Nanobody variants against gas vesicle protein K

Target, gas vesicle protein K from the Terrabacteria group (possibly one domain of it): MKVSKIKEEAIVSRRLVVLLDELSQELQNTVELLAQLKVKGLTQEQVELILGELSAAISHLHEHTDGLDELIMDEINRFQ

Starting nanobody: EVQLVESGGGLVQPGGSLRLSCTASGMIPDTNVMGWYRQAPGNQRELAATINSRVSPIYADSVKGRFTISRDKNTVYLQMNSLKPEDTAVYYCHLLLVYSLLLDEDYWGQGTQVTVSS

Computed backbone of the complex, before any changes:
């Protein structure tokens, strides 16, 4: 017996959806780099390479999150 | 329970190729690393290659340019080209599950023999 429908979703602007999707992809990339550090048997050179990639990923996250909280607040204000 | 099933080993002449495969089954979280380690007689087990889902694979220097790791969901492959006698070893599939930065778990296959000899 099917009892419920999914509640109809409020529409988030396409621009914000795109920005949040890009952030999600950068976050997933960063989490994978963190998991690489737990791989057994890495050489010091391999650890250094992973850390370099992680540093770049952190810089990308800083860039992607800059002002994003304000854009989210702007979106919330559009519903008022 | 998580299980790993390996295949693809064998005997090959120097310069030849082999392709290893390994399938992980069970409840496998999204954050995981798959790969291959190898152990030659008298040596410690060493990393050959690992792969996640998004970031670049890691290769041991001794296999770079000759081995290619690839992945399709929970199946990992190791294409081994230009094989040398030094590549003779038991190759073990490895799955690393990372639940948090402080909690991880790993699983090993039973190993598959690769022998490179005339």
């Amino acid at each position: 017996m099917k009892v419920s429908k999914i509640k109809e979703e409020a529409i988030v602007s396409r621009r914000l959806v795109v920005l949040l999707d890009e952030l999600s992809q950068e976050l997933q990339n960063t989490v994978e780099l963190l998991a690489q550090l737990k791989v057994k048997g890495l050489t010091q050179e391999q650890v250094e390479l992973i850390l370099g990639e992680l540093s770049a990923a952190i810089s990308h996250l800083h860039e992607h999150t800059d002002g994003l909280d304000e854009l989210i607040m702007d979106e919330i204000n559009r519903f008022q | 329970e998580v299980q790993l099933v390996e295949s693809g080993g064998g005997l090959v002449q120097p310069g030849g190729s082999l392709r290893l495969s390994c399938t992980a089954s069970g409840m496998i979280p999204d954050t995981n690393v798959m790969g291959w380690y190898r152990q030659a007689p008298g040596n410690q087990r060493e990393l050959a290659a690992t792969i996640n889902s998004r970031v670049s694979p890691i290769y041991a220097d001794s296999v770079k340019g000759r081995f290619t790791i690839s992945r399709d969901k929970n199946t990992v492959y190791l294409q081994m080209n230009s094989l040398k006698p030094e590549d003779t070893a038991v190759y073990y599939c490895h799955l690393l599950l990372v639940y948090s930065l402080l909690l991880d778990e790993d699983y090993w296959g039973q190993g598959t023999q690769v022998t490179v000899s005339s």

The site covers a helical stretch of the target from Q25 to K38, the loop from V39 to L42, and E45, Q46 and I50 in the next helix. In the starting design, CDR2 lies along target Q28, E32 and Q36, while CDR3 faces target L34, A35 and K38. Framework Y37 and L47 meet the target loop.

Structures and outcomes alike are computed, with no lab measurement behind them. Numbering is sequential along each chain and follows no antibody scheme. Mutations are always in the nanobody, and each variant is built on and compared with the running best, initially the starting design.

1. V55->I in CDR2 is predicted to impair binding. V55 sits against target E32, L33 and Q36, and its backbone hydrogen-bonds to E32. The variant has no reliable pose, so its contacts cannot be read. The space may be too tight for an extra methyl group. V55 stays.

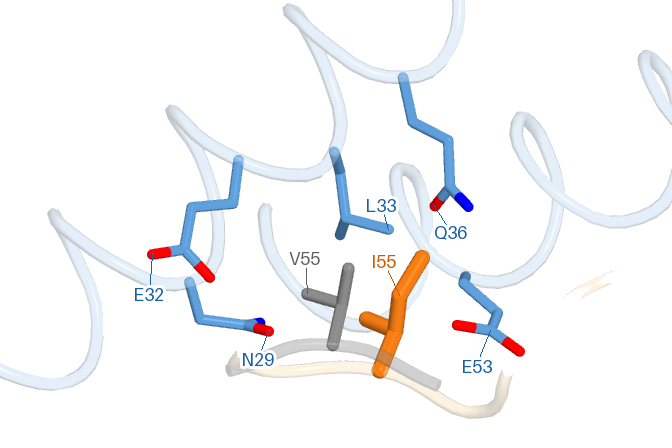
V55->I near target N29, E32, L33 and Q36, with the old side chain gray, the new one orange and target residues blue. Here and below, any dashes link polar atoms that lie close in one sampled model; the text follows the consensus of the predictions, so the two can differ.

2. Y59->W in CDR2 leaves computed binding about the same. Both residues hydrogen-bond to target Q46 through their backbone, which probably explains why the choice of ring matters so little. The running best keeps Y59.

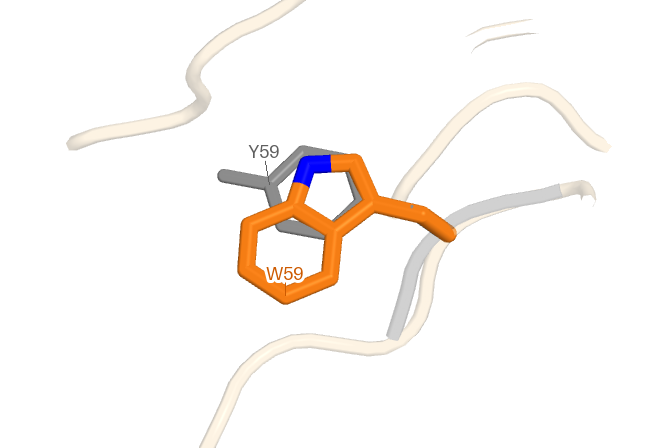
Y59->W, with no target residue close enough to be drawn.

3. With L96->V in CDR3, computed binding goes down sharply. L96 rests against target K38 and V39, whereas the valine variant cannot be placed with confidence. Valine is shorter and branches closer to the backbone, so it may fail to reach this nonpolar surface. L96 is retained.

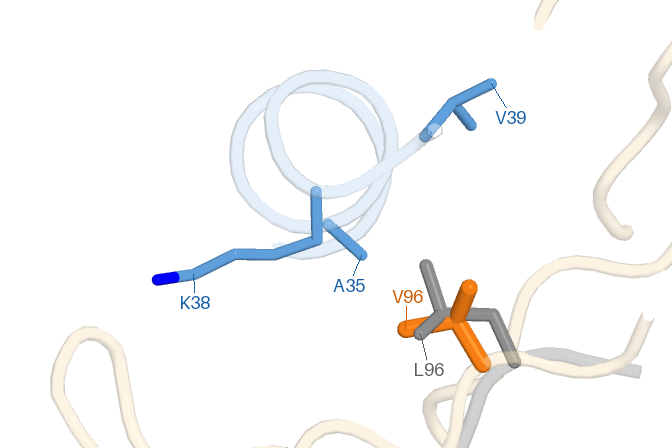
L96->V beside target A35, K38 and V39.

4. R54->Q and V55->G, both in CDR2, are together predicted to weaken binding. R54 hydrogen-bonds to target Q28 and lies against Q28 and E32, while V55 covers E32, L33 and Q36. No dependable pose emerges. Glutamine removes a positive charge near E32, and glycine removes a side chain and may loosen the loop. Either could be responsible, and neither is kept.

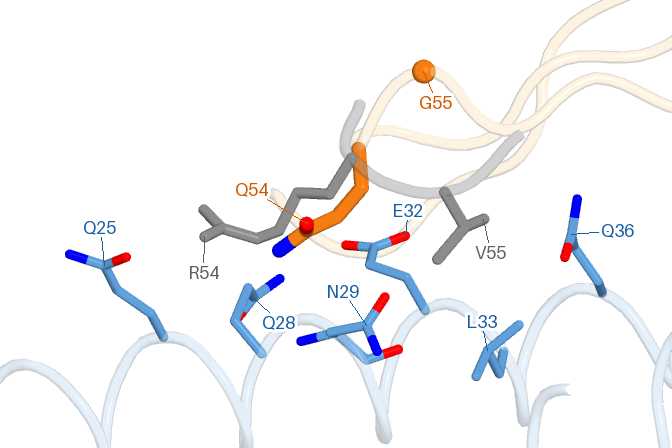
R54->Q and V55->G near target Q28, N29, E32, L33 and Q36.

5. I58->L in CDR2 is predicted to be tolerated, with little change either way. I58 spans target Q36, L42, Q46 and I50, while leucine touches only Q36. The contacts do not explain why this loss costs so little. With no gain, I58 stays.

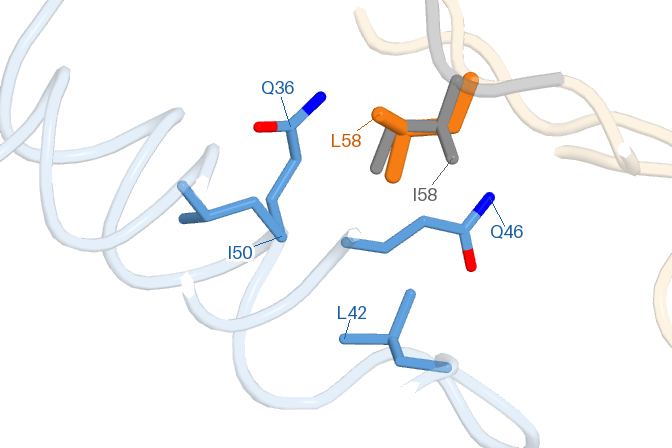
I58->L among target Q36, L42, Q46 and I50.

6. The variant with S53->D in CDR2 and L96->G in CDR3 is expected to be a much weaker binder. S53 hydrogen-bonds to target E32 through both side chain and backbone, and L96 contacts target K38 and V39. The new pose is too uncertain to interpret. Aspartate brings a negative charge toward E32, but since shortening L96 alone is already very costly in variant 3, the glycine is the likelier cause. The pair is dropped.

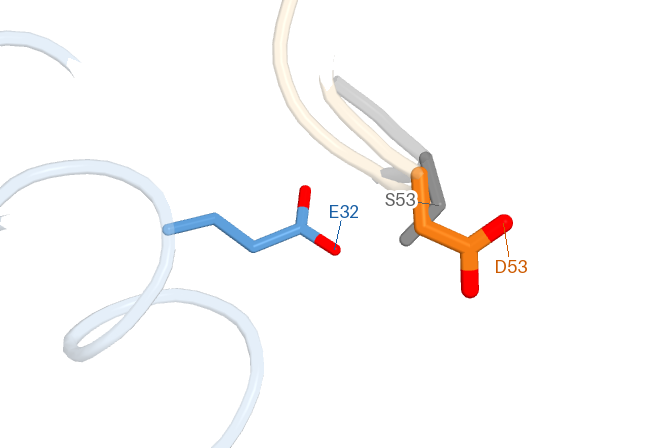
S53->D next to target E32.

7. L96->F with V98->A, both in CDR3, is predicted to be severely damaging. The original residues together cover target A35, K38 and V39, and the variant again lacks a trustworthy pose. Phenylalanine may crowd the space that leucine fills, and alanine may leave a gap over A35 and K38. The two effects cannot be separated, and the running best is unchanged.

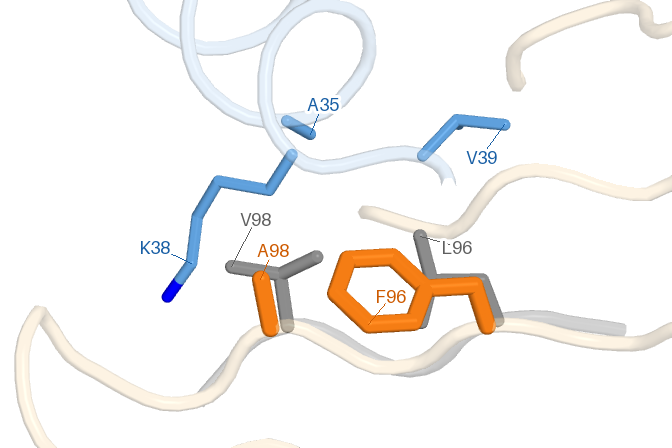
L96->F and V98->A facing target A35, K38 and V39.

8. S53->D in CDR2 with L101->F in CDR3 is predicted to improve binding greatly. L101 touches target L34, and F101 extends this to L37 and K38 while keeping the backbone hydrogen bond to K38. Nanobody V98 loses its contact with that lysine. D53 keeps the backbone bond to target E32 but trades serine's side-chain bond for a like-charge approach. The ring's wider nonpolar coverage is the more plausible source of the gain, though neither mutation is tested alone. Both enter the running best.

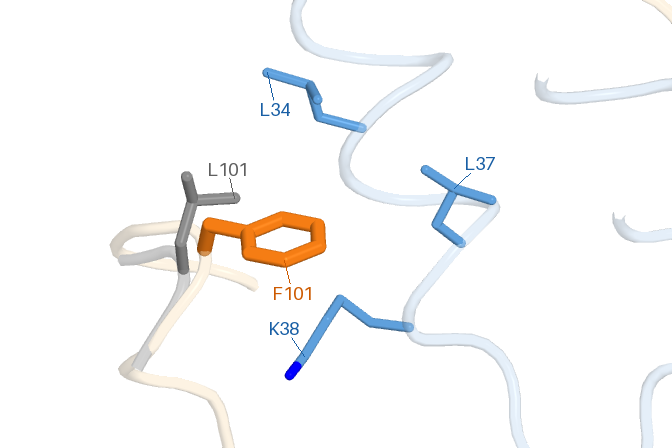
L101->F against target L34, L37 and K38.

9. Computed binding goes down with V33->I in CDR1 and I58->V in CDR2. I33 adds target Q36 to the A35 and V39 that valine touches. V58 keeps target Q36 and Q46 but no longer reaches L42 or I50. Nanobody N52 also stops resting against target E32, and V55 against Q36. Leucine at 58 gives up L42 and I50 without penalty in variant 5, so I33 or the shifted CDR2 contacts may matter more. Neither mutation is carried forward.

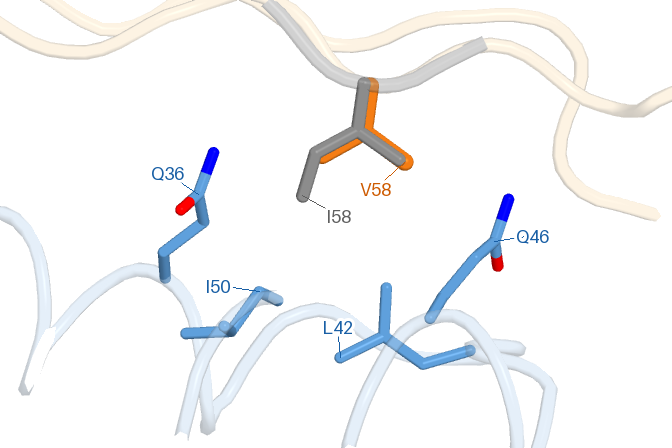
I58->V near target Q36, L42, Q46 and I50.

10. N52->I in CDR2 is predicted to strengthen binding. N52 hydrogen-bonds to the backbone of target E32. Isoleucine gives up that bond but still lies against E32, while nanobody V33 loses contact with target V39. The contacts alone do not account for the gain. Possibly a nonpolar side chain is cheaper to bury against the helix and the methylene groups of glutamate. I52 joins the running best.

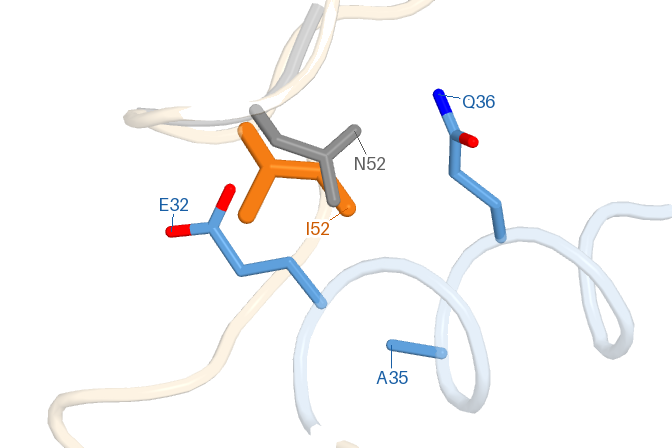
N52->I beside target E32, A35 and Q36.

11. L96->V with F101->Y, both in CDR3, is expected to give a weaker binder. This time the V96 variant has a readable pose, and the valine makes no lasting contact where leucine reaches target K38 and V39. Y101 keeps target L34 and the backbone bond to K38, but its ring no longer lies against L37 or K38. Nanobody V98 also loses target A35. The added hydroxyl may suit this nonpolar patch poorly, although V96 could explain the drop by itself. Both are discarded.

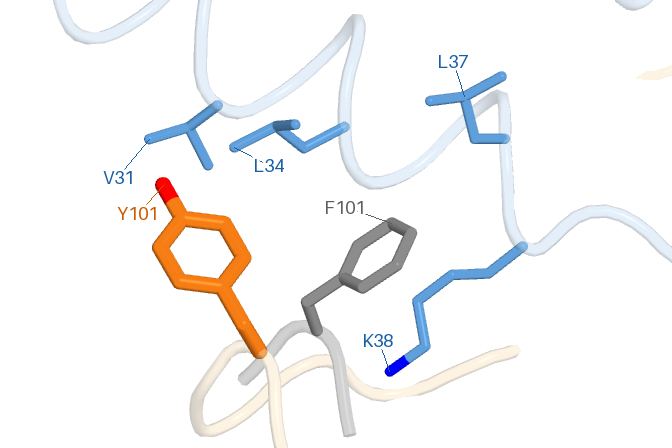
F101->Y near target V31, L34, L37 and K38.

12. R54->I in CDR2 with V98->Y in CDR3 is predicted to be advantageous. V98 touches only target A35 by now, whereas tyrosine spreads over V31, L34, A35 and K38. I54 lies against target Q28 and N29 in place of Q28 and E32, and keeps the backbone bond to E32. Arginine's hydrogen bond to Q28 goes, but nanobody D53 forms one instead. Both the broad aromatic contact and the CDR2 rearrangement may contribute. The pair becomes part of the running best.

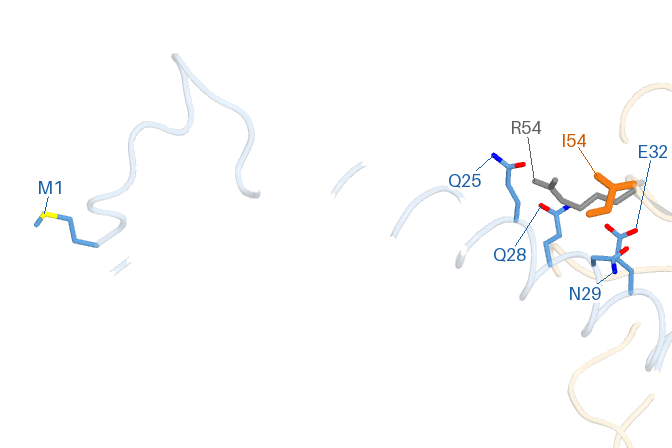
R54->I near target Q25, Q28, N29 and E32.

13. Together, L96->I and F101->R in CDR3 are predicted to impair binding. L96 rests on target K38, while isoleucine only grazes K38 and V39. R101 keeps the backbone bond to K38 but loses the ring's contacts with target L34, L37 and K38. Elsewhere, nanobody I52 gains target A35, I54 gains E32, and T31 loses target V31. Arginine seems a poor match for leucines beside a lysine, though I96 may share the blame. L96 and F101 remain.

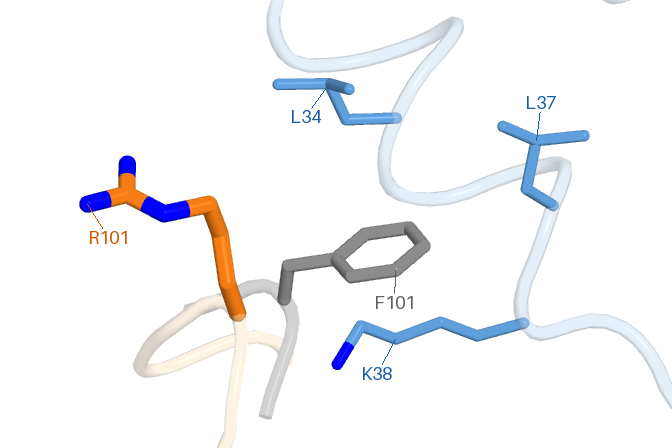
F101->R beside target L34, L37 and K38.

14. I52->W in CDR2 with D104->W in CDR3 is predicted to weaken binding substantially. I52 at this point touches target E32 and Q36. W52 hydrogen-bonds to E32 and lies against E32 and A35, leaving Q36. W104 replaces a salt bridge to target K38 with simple contact. Nanobody I58 also loses Q36, while I54 gains E32. Crowding at 52, the lost charge pair, or both could be the cause. Neither tryptophan is kept.

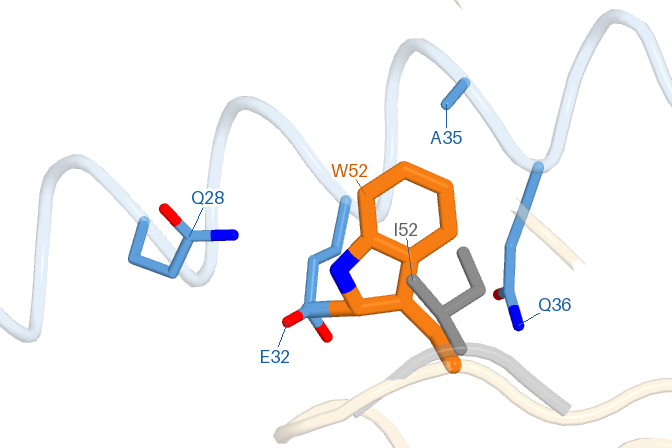
I52->W near target Q28, E32, A35 and Q36.

15. I52->R in CDR2, on its own, is predicted to be highly damaging. Arginine keeps the contacts with target E32 and Q36 and adds a hydrogen bond to Q36. Nanobody V33 regains target V39 and D104 settles against K38, while I58 loses L42. These changes do not explain so large a drop. Arginine forms no salt bridge with E32, so it may be burying a bulky charged group without compensation. With variants 10 and 14, this suggests that position 52 prefers a compact nonpolar residue, and I52 stays.

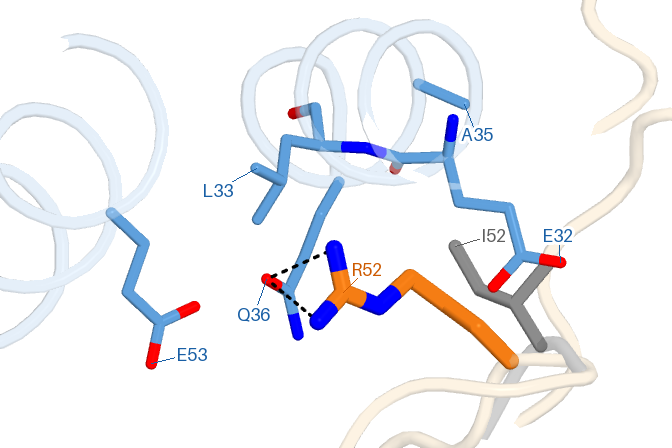
I52->R near target E32, L33, A35 and Q36.

16. Y98->E in CDR3 makes computed binding go down. Tyrosine covers target V31, L34, A35 and K38. Glutamate touches only A35, hydrogen-bonding to its backbone, and makes no salt bridge with K38. Nanobody T31 loses target V31 as well, while I54 gains E32. This single mutation suggests that broad coverage of the nonpolar helix face is worth more than a new polar bond. Y98 is retained.

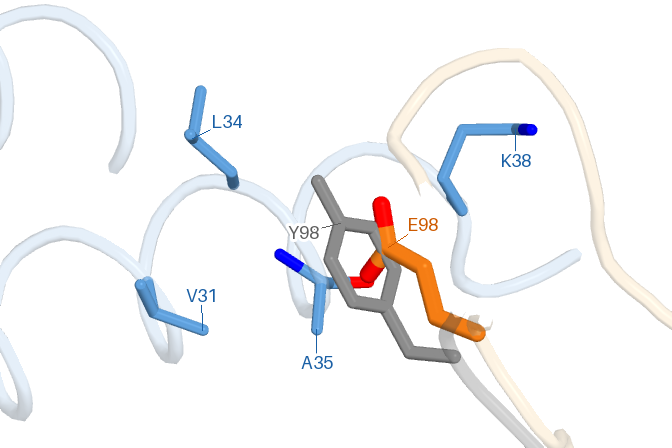
Y98->E facing target V31, L34, A35 and K38.

17. D106->T in CDR3 is predicted to be roughly neutral. The salt bridge to target K40 disappears, and threonine makes no persistent contact in its place. The charge pair may be exposed enough that water compensates for its loss. The running best keeps D106.

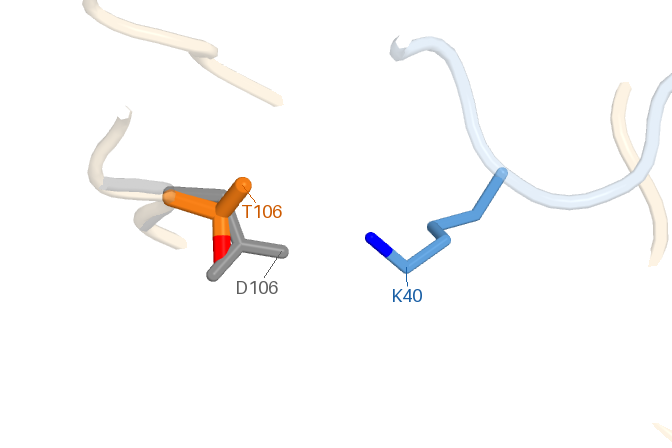
D106->T near target K40.

18. The variant with T31->D in CDR1 is expected to be a weaker binder. T31 touches target V31, while aspartate has no stable partner. Nanobody V33 also loses target A35, and Y98 loses target V31 and L34, despite new contacts from I54 to E32 and from D104 to K38. A carboxylate beside this nonpolar patch probably disturbs the neighboring side chains. T31 stays.

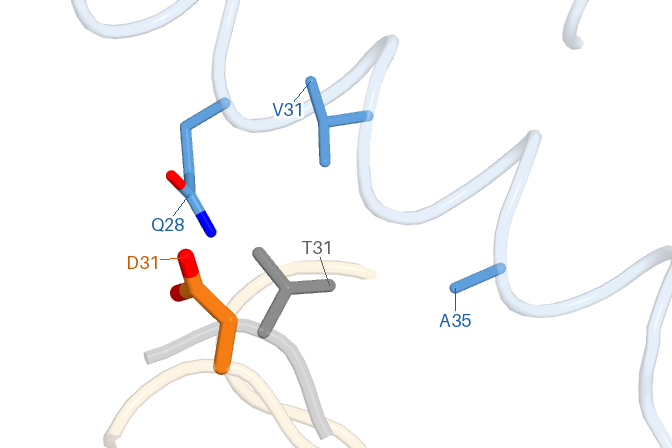
T31->D near target Q28, V31 and A35.

The best design overall is variant 12, which carries N52->I, S53->D, R54->I, V98->Y and L101->F. Its modelled interface is confident, and it is predicted to bind far more strongly than the starting design.

Final nanobody: EVQLVESGGGLVQPGGSLRLSCTASGMIPDTNVMGWYRQAPGNQRELAATIIDIVSPIYADSVKGRFTISRDKNTVYLQMNSLKPEDTAVYYCHLLLYYSFLLDEDYWGQGTQVTVSS

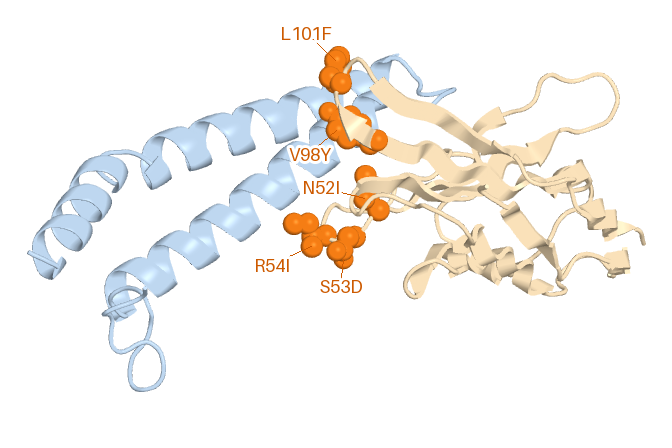
The whole final complex, with the target pale blue, the nanobody pale orange and the side chains that differ from the start as orange spheres.

Against this target, the predictions favor broad coverage of the helix face formed by target V31, L34, A35, L37 and K38. In the nanobody, that means aromatic rings at 98 and 101, leucine at 96, and an uncharged threonine at 31. Every variant that replaces L96 fares worse, although only valine is tested alone.

Along target Q28 to Q36, the predictions favor compact nonpolar side chains in CDR2: isoleucine at 52, valine at 55 and, with less direct evidence, isoleucine at 54. Backbone hydrogen bonds from nanobody positions 53 to 56 to target E32 and Q36 persist from the starting design to the final one. The D104 salt bridge to target K38 may be worth keeping, but its effect is never isolated. Positions 58, 59 and 106 each accept a substitution with little predicted change.

The changes to avoid are bulk or positive charge at 52, enlarging 55, shortening 96, and placing charged side chains at 31, 98 or probably 101. Here a new hydrogen bond does not by itself signal better predicted binding, and a well-fitting nonpolar surface is the more useful guide.